Biochemist: What is the target, and where does the antibody sit on it?

Structural biologist: It is an HTH OST-type domain-containing protein from Bacteroidota. The antibody Fv meets a mostly helical surface and its neighbouring loops. Every structure and outcome here is computed, with no confirmation by experiment.

Biochemist: The target sequence is: MENAENEKALTEAITACTNEDGWANLAEIGGALREKGIKYGKLSKFISRFPELVETRIDESRQPPVAYARLINQT

The starting heavy chain (HC) and light chain (LC), each numbered sequentially, are: VH: QVELVQSGAEVKKPGESLKISCKGSGYSFTFSIIGWVRQAPGKGLEWMGIIFVYKGDTRYSPSFQGQVTISADKSISTAYLQWSSLKASDTAMYYCATIENVHLVFAYWGQGTLVTVSS VL: DIALTQPASVSGSPGQSITISCTGTSSDMGRYDSISWYQQHPGKAPKLMIYDVSKRPSGVSNRFSGSKSGNTASLTISGLQAEDEADYYCSSREKGGTSFVFGGGTKLTVL

A model of the two together, with the target as the first chain:
Amino acid sequence: MENAENEKALTEAITACTNEDGWANLAEIGGALREKGIKYGKLSKFISRFPELVETRIDESRQPPVAYARLINQT
Amino acid sequence: QVELVQSGAEVKKPGESLKISCKGSGYSFTFSIIGWVRQAPGKGLEWMGIIFVYKGDTRYSPSFQGQVTISADKSISTAYLQWSSLKASDTAMYYCATIENVHLVFAYWGQGTLVTVSS
Amino acid sequence: DIALTQPASVSGSPGQSITISCTGTSSDMGRYDSISWYQQHPGKAPKLMIYDVSKRPSGVSNRFSGSKSGNTASLTISGLQAEDEADYYCSSREKGGTSFVFGGGTKLTVL
């Protein structure tokens, strides 16, 4: 129940924040999750609970580095 | 129940402006993607563009870039399709649809808005 | 540009199985992560029947099935019924993006 609700909310938040290259900025995902009423401690830890749903990457060319996420497409 | 209710049929003259609406209910409109699809009389479906409602970001088919404006008002769960100057060739049925988050398909459709543009 | 080609029409008798094809270029079918199919009755909005090549949404009869082989996706309707008479559209999207395309549509006639 709680994990299913969190999974749905995370899916909606990632999709809502997706940019043209298919990635969503973690800071924006965090804002969307909070607006949906989802409570979590650290966003990266929260996302790490769903490794088969969400793929992450870090753009280290930025200062500070910027983290991104996207949904893992399945066939 | 997911519902998309579109504004009523329009009869317009060339050169007039028009804004049609698509109101969503029964789901999280704010975090959704809404697409617009055109169907000219007797013709097939054509994708026009989408809006990522939360950020207000739009993506247009090359055929419709610069021809229409897609927008949304989160506070009333409504997406819009807008023309600044209608042409006779804009005569068509216009559908809005939700884009499903994971598979990016047109999951639920509005009933359509018939737009007729004639002298 | 990306195009999906469908036959203009197909027909079958009640109880039979029919197949509607949807053919793209090799790059279109190899780049797209999904194929979806939509049914449209006259005067009605389209309805999603198949997504991700072969998956059915809740509430869609298992008489509808989808497959893909090479550059051709197929929608198969078994146990054909009068209410299956409609236009059918395939659709896909560009790999890694939100650019969509529809096939030209196929009119199914139930004899």

Take leucine in place of HC Tyr54 and serine in place of HC Gly56, both in CDR-H2, plus alanine in place of HC Asn101 in CDR-H3. Would that candidate lose grip?

Structural biologist: Yes, its predicted grip loosens, so the start remains our baseline. HC Tyr54 lies against target Ala16, Cys17 and Ala32, hydrogen-bonding to Glu35 and the Ala32 backbone, while HC Asn101 holds target Thr15. The candidate cannot be placed reliably, and no single substitution can be blamed.

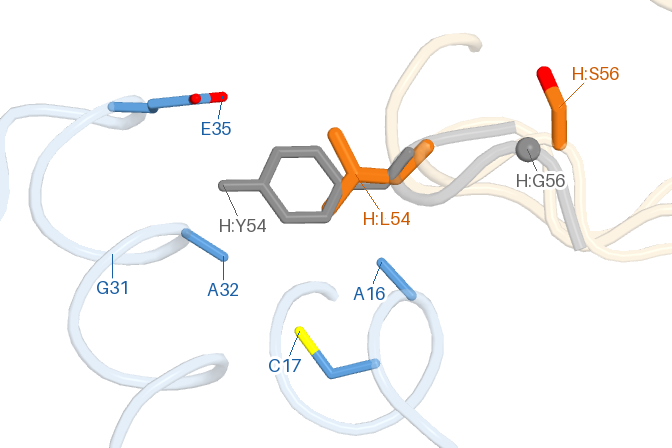
Leucine and serine in place of HC Tyr54 and Gly56, with old side chains gray, new ones orange, and target residues including Ala16, Ala32 and Glu35 blue. These views use one predicted model apiece and draw its polar contacts as dashes; a bond that most other predictions lack is treated as absent in the text.

Biochemist: True or false: lysine in place of HC Val102, in CDR-H3, weakens binding.

Structural biologist: False; predicted binding tightens, and this becomes the baseline. Valine only grazes target Thr11 and Leu71, whereas lysine settles against Thr11, perhaps through its longer reach.

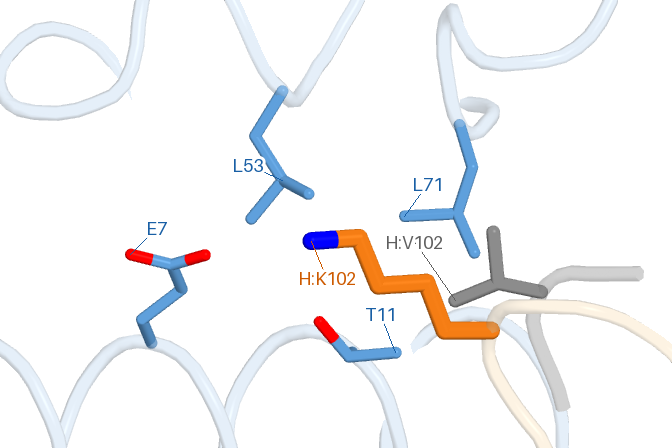
Lysine in place of HC Val102, with target Glu7, Thr11, Leu53 and Leu71.

Biochemist: What's the verdict on glutamine in place of HC Ser28 and arginine in place of HC Thr30, in CDR-H1?

Structural biologist: Neutral. Modelled binding is about the same, so neither is kept. Glutamine hydrogen-bonds to target Lys36, and arginine adds a salt bridge and a hydrogen bond to target Glu35. Shedding water and immobilising long side chains may cancel those gains.

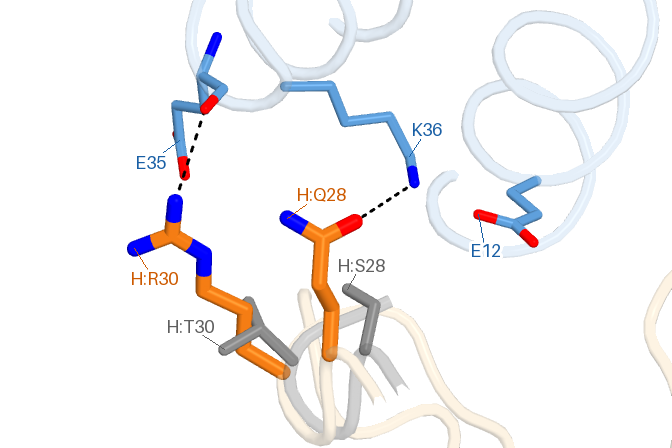
Glutamine and arginine in place of HC Ser28 and Thr30, with target Glu35 and Lys36.

Biochemist: Would alanine in place of HC Asn101, by itself, loosen the grip?

Structural biologist: No, the expected grip stays much the same, and the baseline keeps asparagine. Either residue rests against target Glu12 and Thr15 and hydrogen-bonds to Thr15 through its own backbone, which suggests the side-chain amide is dispensable.

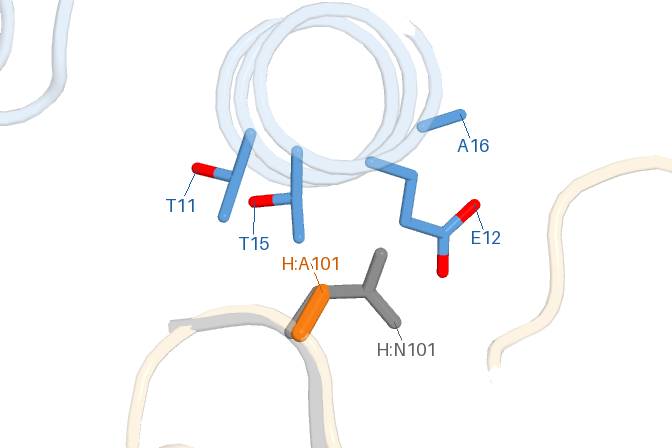
Alanine in place of HC Asn101, with target Glu12 and Thr15.

Biochemist: True or false: with phenylalanine in place of HC Tyr54, the antibody binds less tightly.

Structural biologist: True in the prediction, so tyrosine stays. The ring still meets target Cys17 and Ala32, but the Ala16 contact and the hydrogen bond to Glu35 disappear. Tyrosine's hydroxyl probably helps anchor the ring.

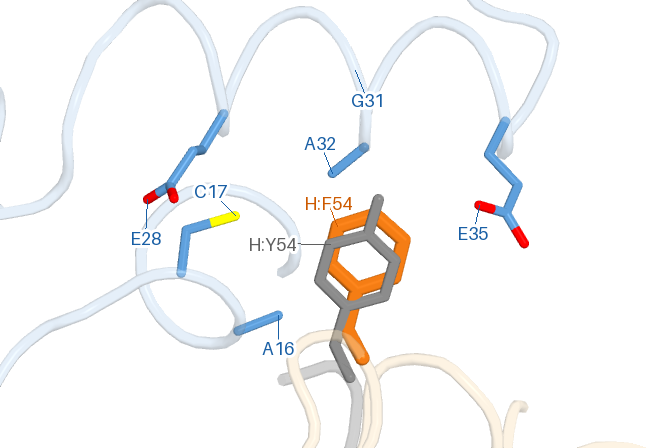
Phenylalanine in place of HC Tyr54, with target Ala16, Cys17, Ala32 and Glu35.

Biochemist: How does asparagine in place of HC Lys55, in CDR-H2, fare?

Structural biologist: Very unfavourably, with far weaker computed binding, and it is dropped. Lysine touches target Cys17, hydrogen-bonds to Asn19 and forms a salt bridge with Glu28. Shorter, uncharged asparagine cannot supply that bridge, a likely cause, though the candidate's placement is uncertain.

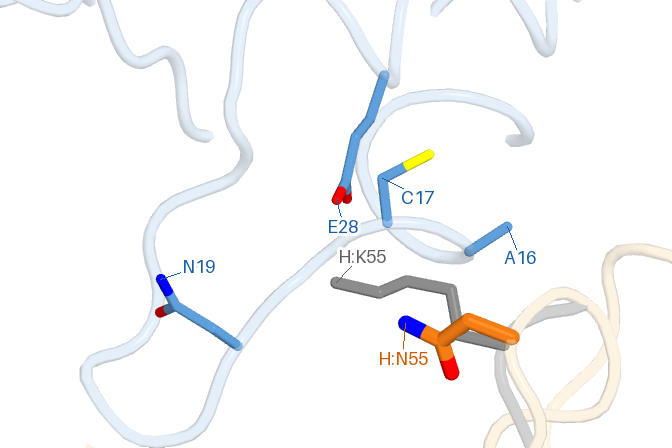
Asparagine in place of HC Lys55, with target Cys17, Asn19 and Glu28.

Biochemist: Would grip suffer with tyrosine in place of HC Phe31 and glutamine in place of HC Ile33, in CDR-H1, plus histidine in place of HC Lys102?

Structural biologist: Yes, the modelled grip loosens greatly, and the baseline stands. HC Phe31 nestles among target Ala16, Ala32, Glu35 and Lys36, and HC Ile33 brushes target Thr15. Added polarity may be unwelcome there, but the three effects cannot be separated, and no dependable arrangement emerges.

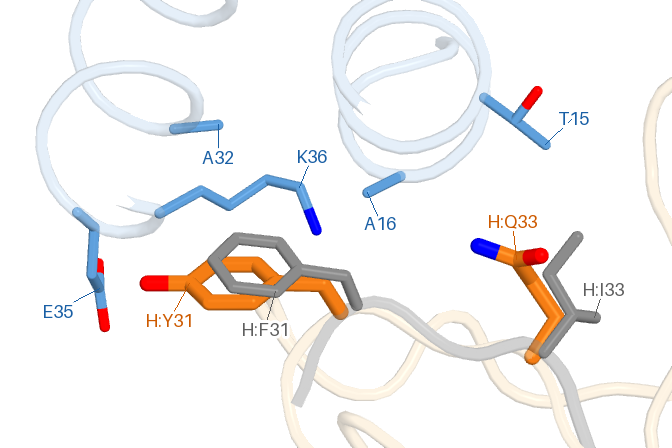
Tyrosine and glutamine in place of HC Phe31 and Ile33, overlaid on the baseline pose, with target Thr15, Ala16 and Ala32.

Biochemist: True or false: aspartate in place of HC Phe31 weakens binding.

Structural biologist: True; predicted binding is far weaker, so phenylalanine stays. The new contacts are unclear, but a negative charge plausibly sits badly beside the target's alanines and acidic Glu35.

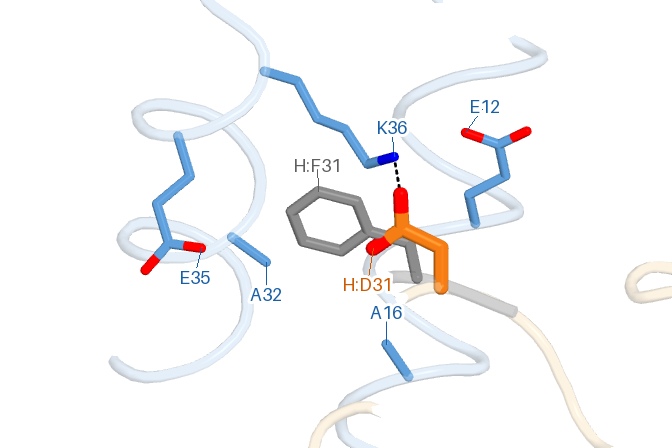
Aspartate in place of HC Phe31, with target Ala16, Ala32, Glu35 and Lys36.

Biochemist: What's the verdict on aspartate in place of HC Phe31 together with histidine in place of HC Asn101 and phenylalanine in place of HC Lys102?

Structural biologist: Strongly unfavourable for expected binding, and nothing carries forward. With no trustworthy pose, the fate of the CDR-H3 contacts at target Thr11, Glu12 and Thr15 is unknown. Aspartate alone is already damaging, so this says little about its companions.

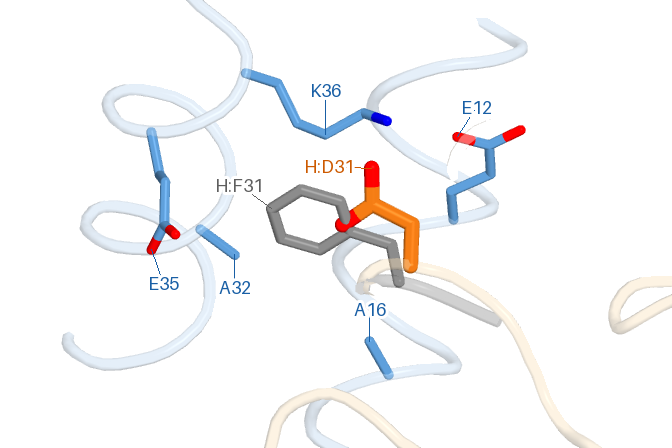
Aspartate in place of HC Phe31, overlaid on the baseline pose, with target Ala32, Glu35 and Lys36.

Biochemist: Would leucine in place of LC Gly97, in CDR-L3, cost any grip?

Structural biologist: No, the computed grip tightens, and leucine joins the baseline. Glycine has no lasting contact, while leucine leans on target Gln74, apparently supplying packing surface that glycine lacks.

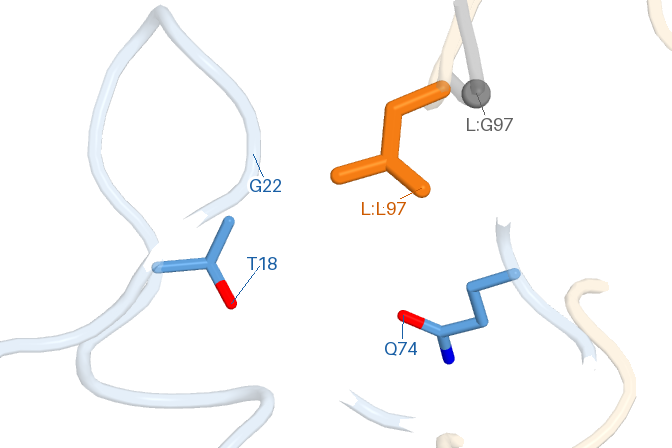
Leucine in place of LC Gly97, with target Thr18, Gly22 and Gln74.

Biochemist: True or false: binding weakens with valine in place of HC Ile33, leucine in place of HC Tyr54 and alanine in place of HC Asn101.

Structural biologist: False; it is predicted to strengthen, and all three enter the baseline. Alanine gains contact with target Thr11 but lacks a backbone hydrogen bond that asparagine now makes to Gln74. Valine eases away from target Thr15, and of tyrosine's partners leucine keeps only Ala16. These changes are mostly losses and don't explain the improvement.

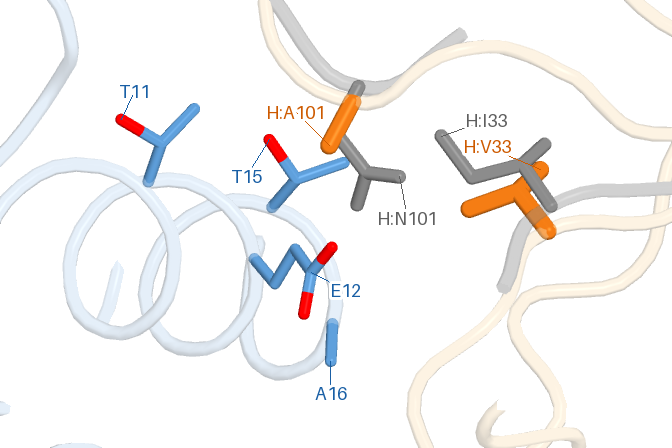
Valine and alanine in place of HC Ile33 and Asn101, with target Thr11, Glu12 and Thr15.

Biochemist: And the verdict on threonine in place of HC Phe31, with tyrosine in place of HC Leu54?

Structural biologist: Favourable: modelled binding improves, making this the baseline. Threonine touches target Ala32 and hydrogen-bonds to Lys36. Tyrosine spreads over target Cys17, Gly31, Ala32 and Glu35 and bonds to the Ala32 backbone. Nearby, HC Lys55 gains packing against target Glu28, and HC Arg59 a hydrogen bond to the target's Thr18 backbone. A smaller neighbour may let tyrosine seat better, but the credit belongs to the pair.

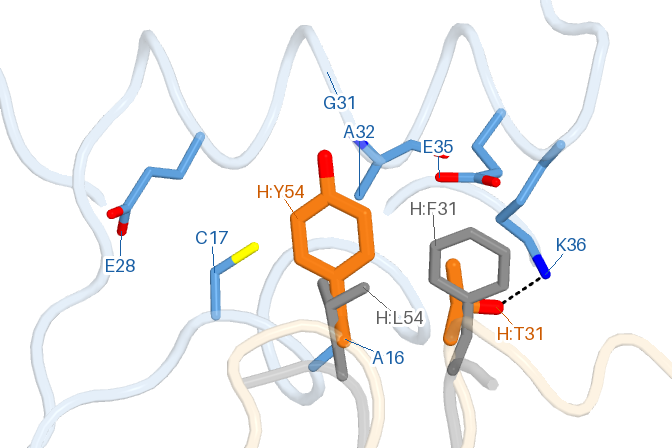
Threonine and tyrosine in place of HC Phe31 and Leu54, with target Cys17, Gly31, Ala32, Glu35 and Lys36.

Biochemist: Would the antibody lose grip with asparagine in place of HC Arg59, in CDR-H2, and tyrosine in place of LC Lys95, in CDR-L3?

Structural biologist: Yes, its predicted grip loosens sharply, and neither is kept. Asparagine gives up arginine's contacts with target Thr18 and Glu20, while either LC residue merely skims the target's tail. HC Lys55 gains a bond to the target's Cys17 backbone, but HC Phe52 leaves target Thr15, and CDR-H3 loses backbone bonds to target Asn73 and Gln74. Arginine's loss seems the likelier cause, though it isn't isolated.

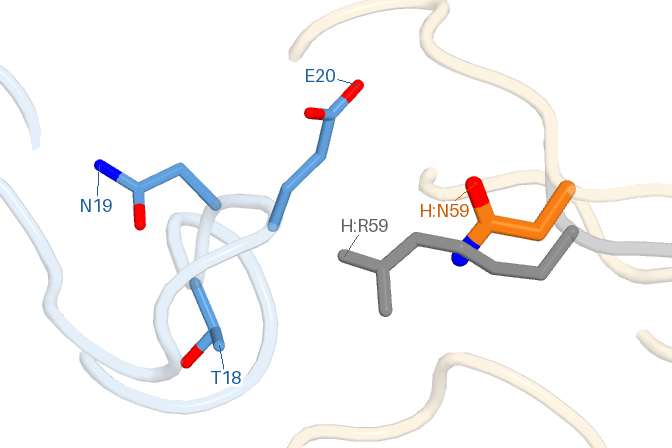
Asparagine in place of HC Arg59, with target Thr18, Asn19 and Glu20.

Biochemist: True or false: tryptophan in place of HC Thr31 gives looser binding.

Structural biologist: True; computed binding is far looser, so threonine stays. Tryptophan reaches the same target residues as phenylalanine but forfeits the hydrogen bond to Lys36. HC Tyr54 trades its bond to the target's Ala32 backbone for one to Glu35, and HC Ala101 loses target Thr11. The bulky ring may push its neighbours out of position.

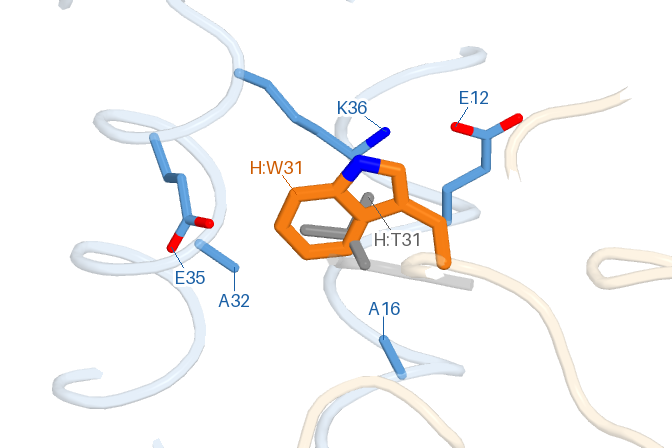
Tryptophan in place of HC Thr31, with target Ala16, Ala32, Glu35 and Lys36.

Biochemist: What's the verdict on leucine in place of HC Ala101?

Structural biologist: Unfavourable, with far weaker expected binding, so alanine remains. It fits against target Thr11, Glu12 and Thr15 while its backbone bonds to Thr15 and Gln74. The candidate's geometry is unresolved. Since asparagine is tolerated in an earlier baseline, leucine's bulkier, nonpolar fork may be what disturbs this close approach.

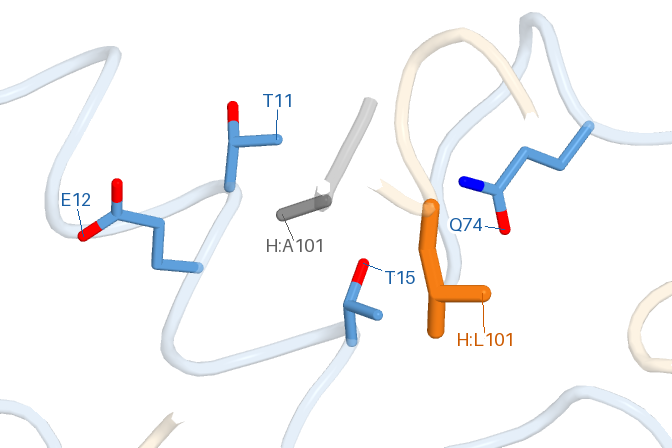
Leucine in place of HC Ala101, overlaid on the baseline pose, with target Thr11, Glu12, Thr15 and Gln74.

Biochemist: Which candidate ranks highest overall?

Structural biologist: The one carrying HC Thr31, Val33, Ala101 and Lys102 and LC Leu97, with HC Tyr54 restored. It is predicted to bind far better than the start, through a confidently modelled interface. Its sequence is: VH: QVELVQSGAEVKKPGESLKISCKGSGYSFTTSVIGWVRQAPGKGLEWMGIIFVYKGDTRYSPSFQGQVTISADKSISTAYLQWSSLKASDTAMYYCATIEAKHLVFAYWGQGTLVTVSS VL: DIALTQPASVSGSPGQSITISCTGTSSDMGRYDSISWYQQHPGKAPKLMIYDVSKRPSGVSNRFSGSKSGNTASLTISGLQAEDEADYYCSSREKGLTSFVFGGGTKLTVL

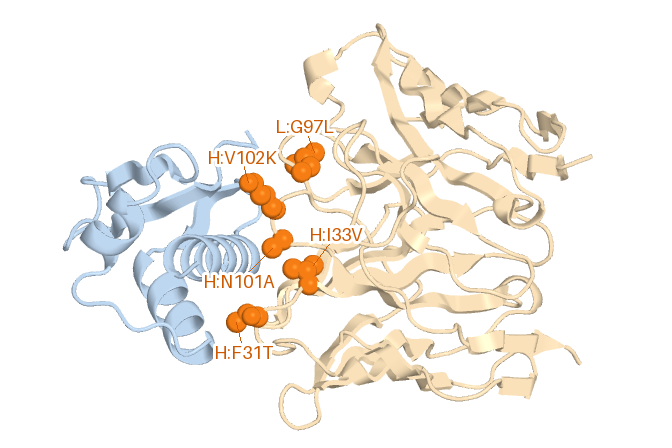
The whole final complex, with the target pale blue, the binder pale orange, and side chains that differ from the start as orange spheres.

Biochemist: So what does this target want from a binder?

Structural biologist: In CDR-H2, the predictions favour HC Tyr54 against target Ala32, positively charged HC Lys55 opposite target Glu28, and probably long HC Arg59 reaching target Thr18 and Glu20. Alongside that tyrosine, they favour small, hydrogen-bonding HC Thr31 near target Lys36. In CDR-H3, compact HC Ala101 and long HC Lys102 cover target Thr11 while their backbones bond to Thr15, Asn73 and Gln74. Leucine is preferred to glycine at LC position 97.

They disfavour aspartate or tryptophan at HC 31, phenylalanine at HC 54, asparagine at HC 55 and leucine at HC 101, and extra polar contacts from HC 28 and 30 bring no clear predicted benefit.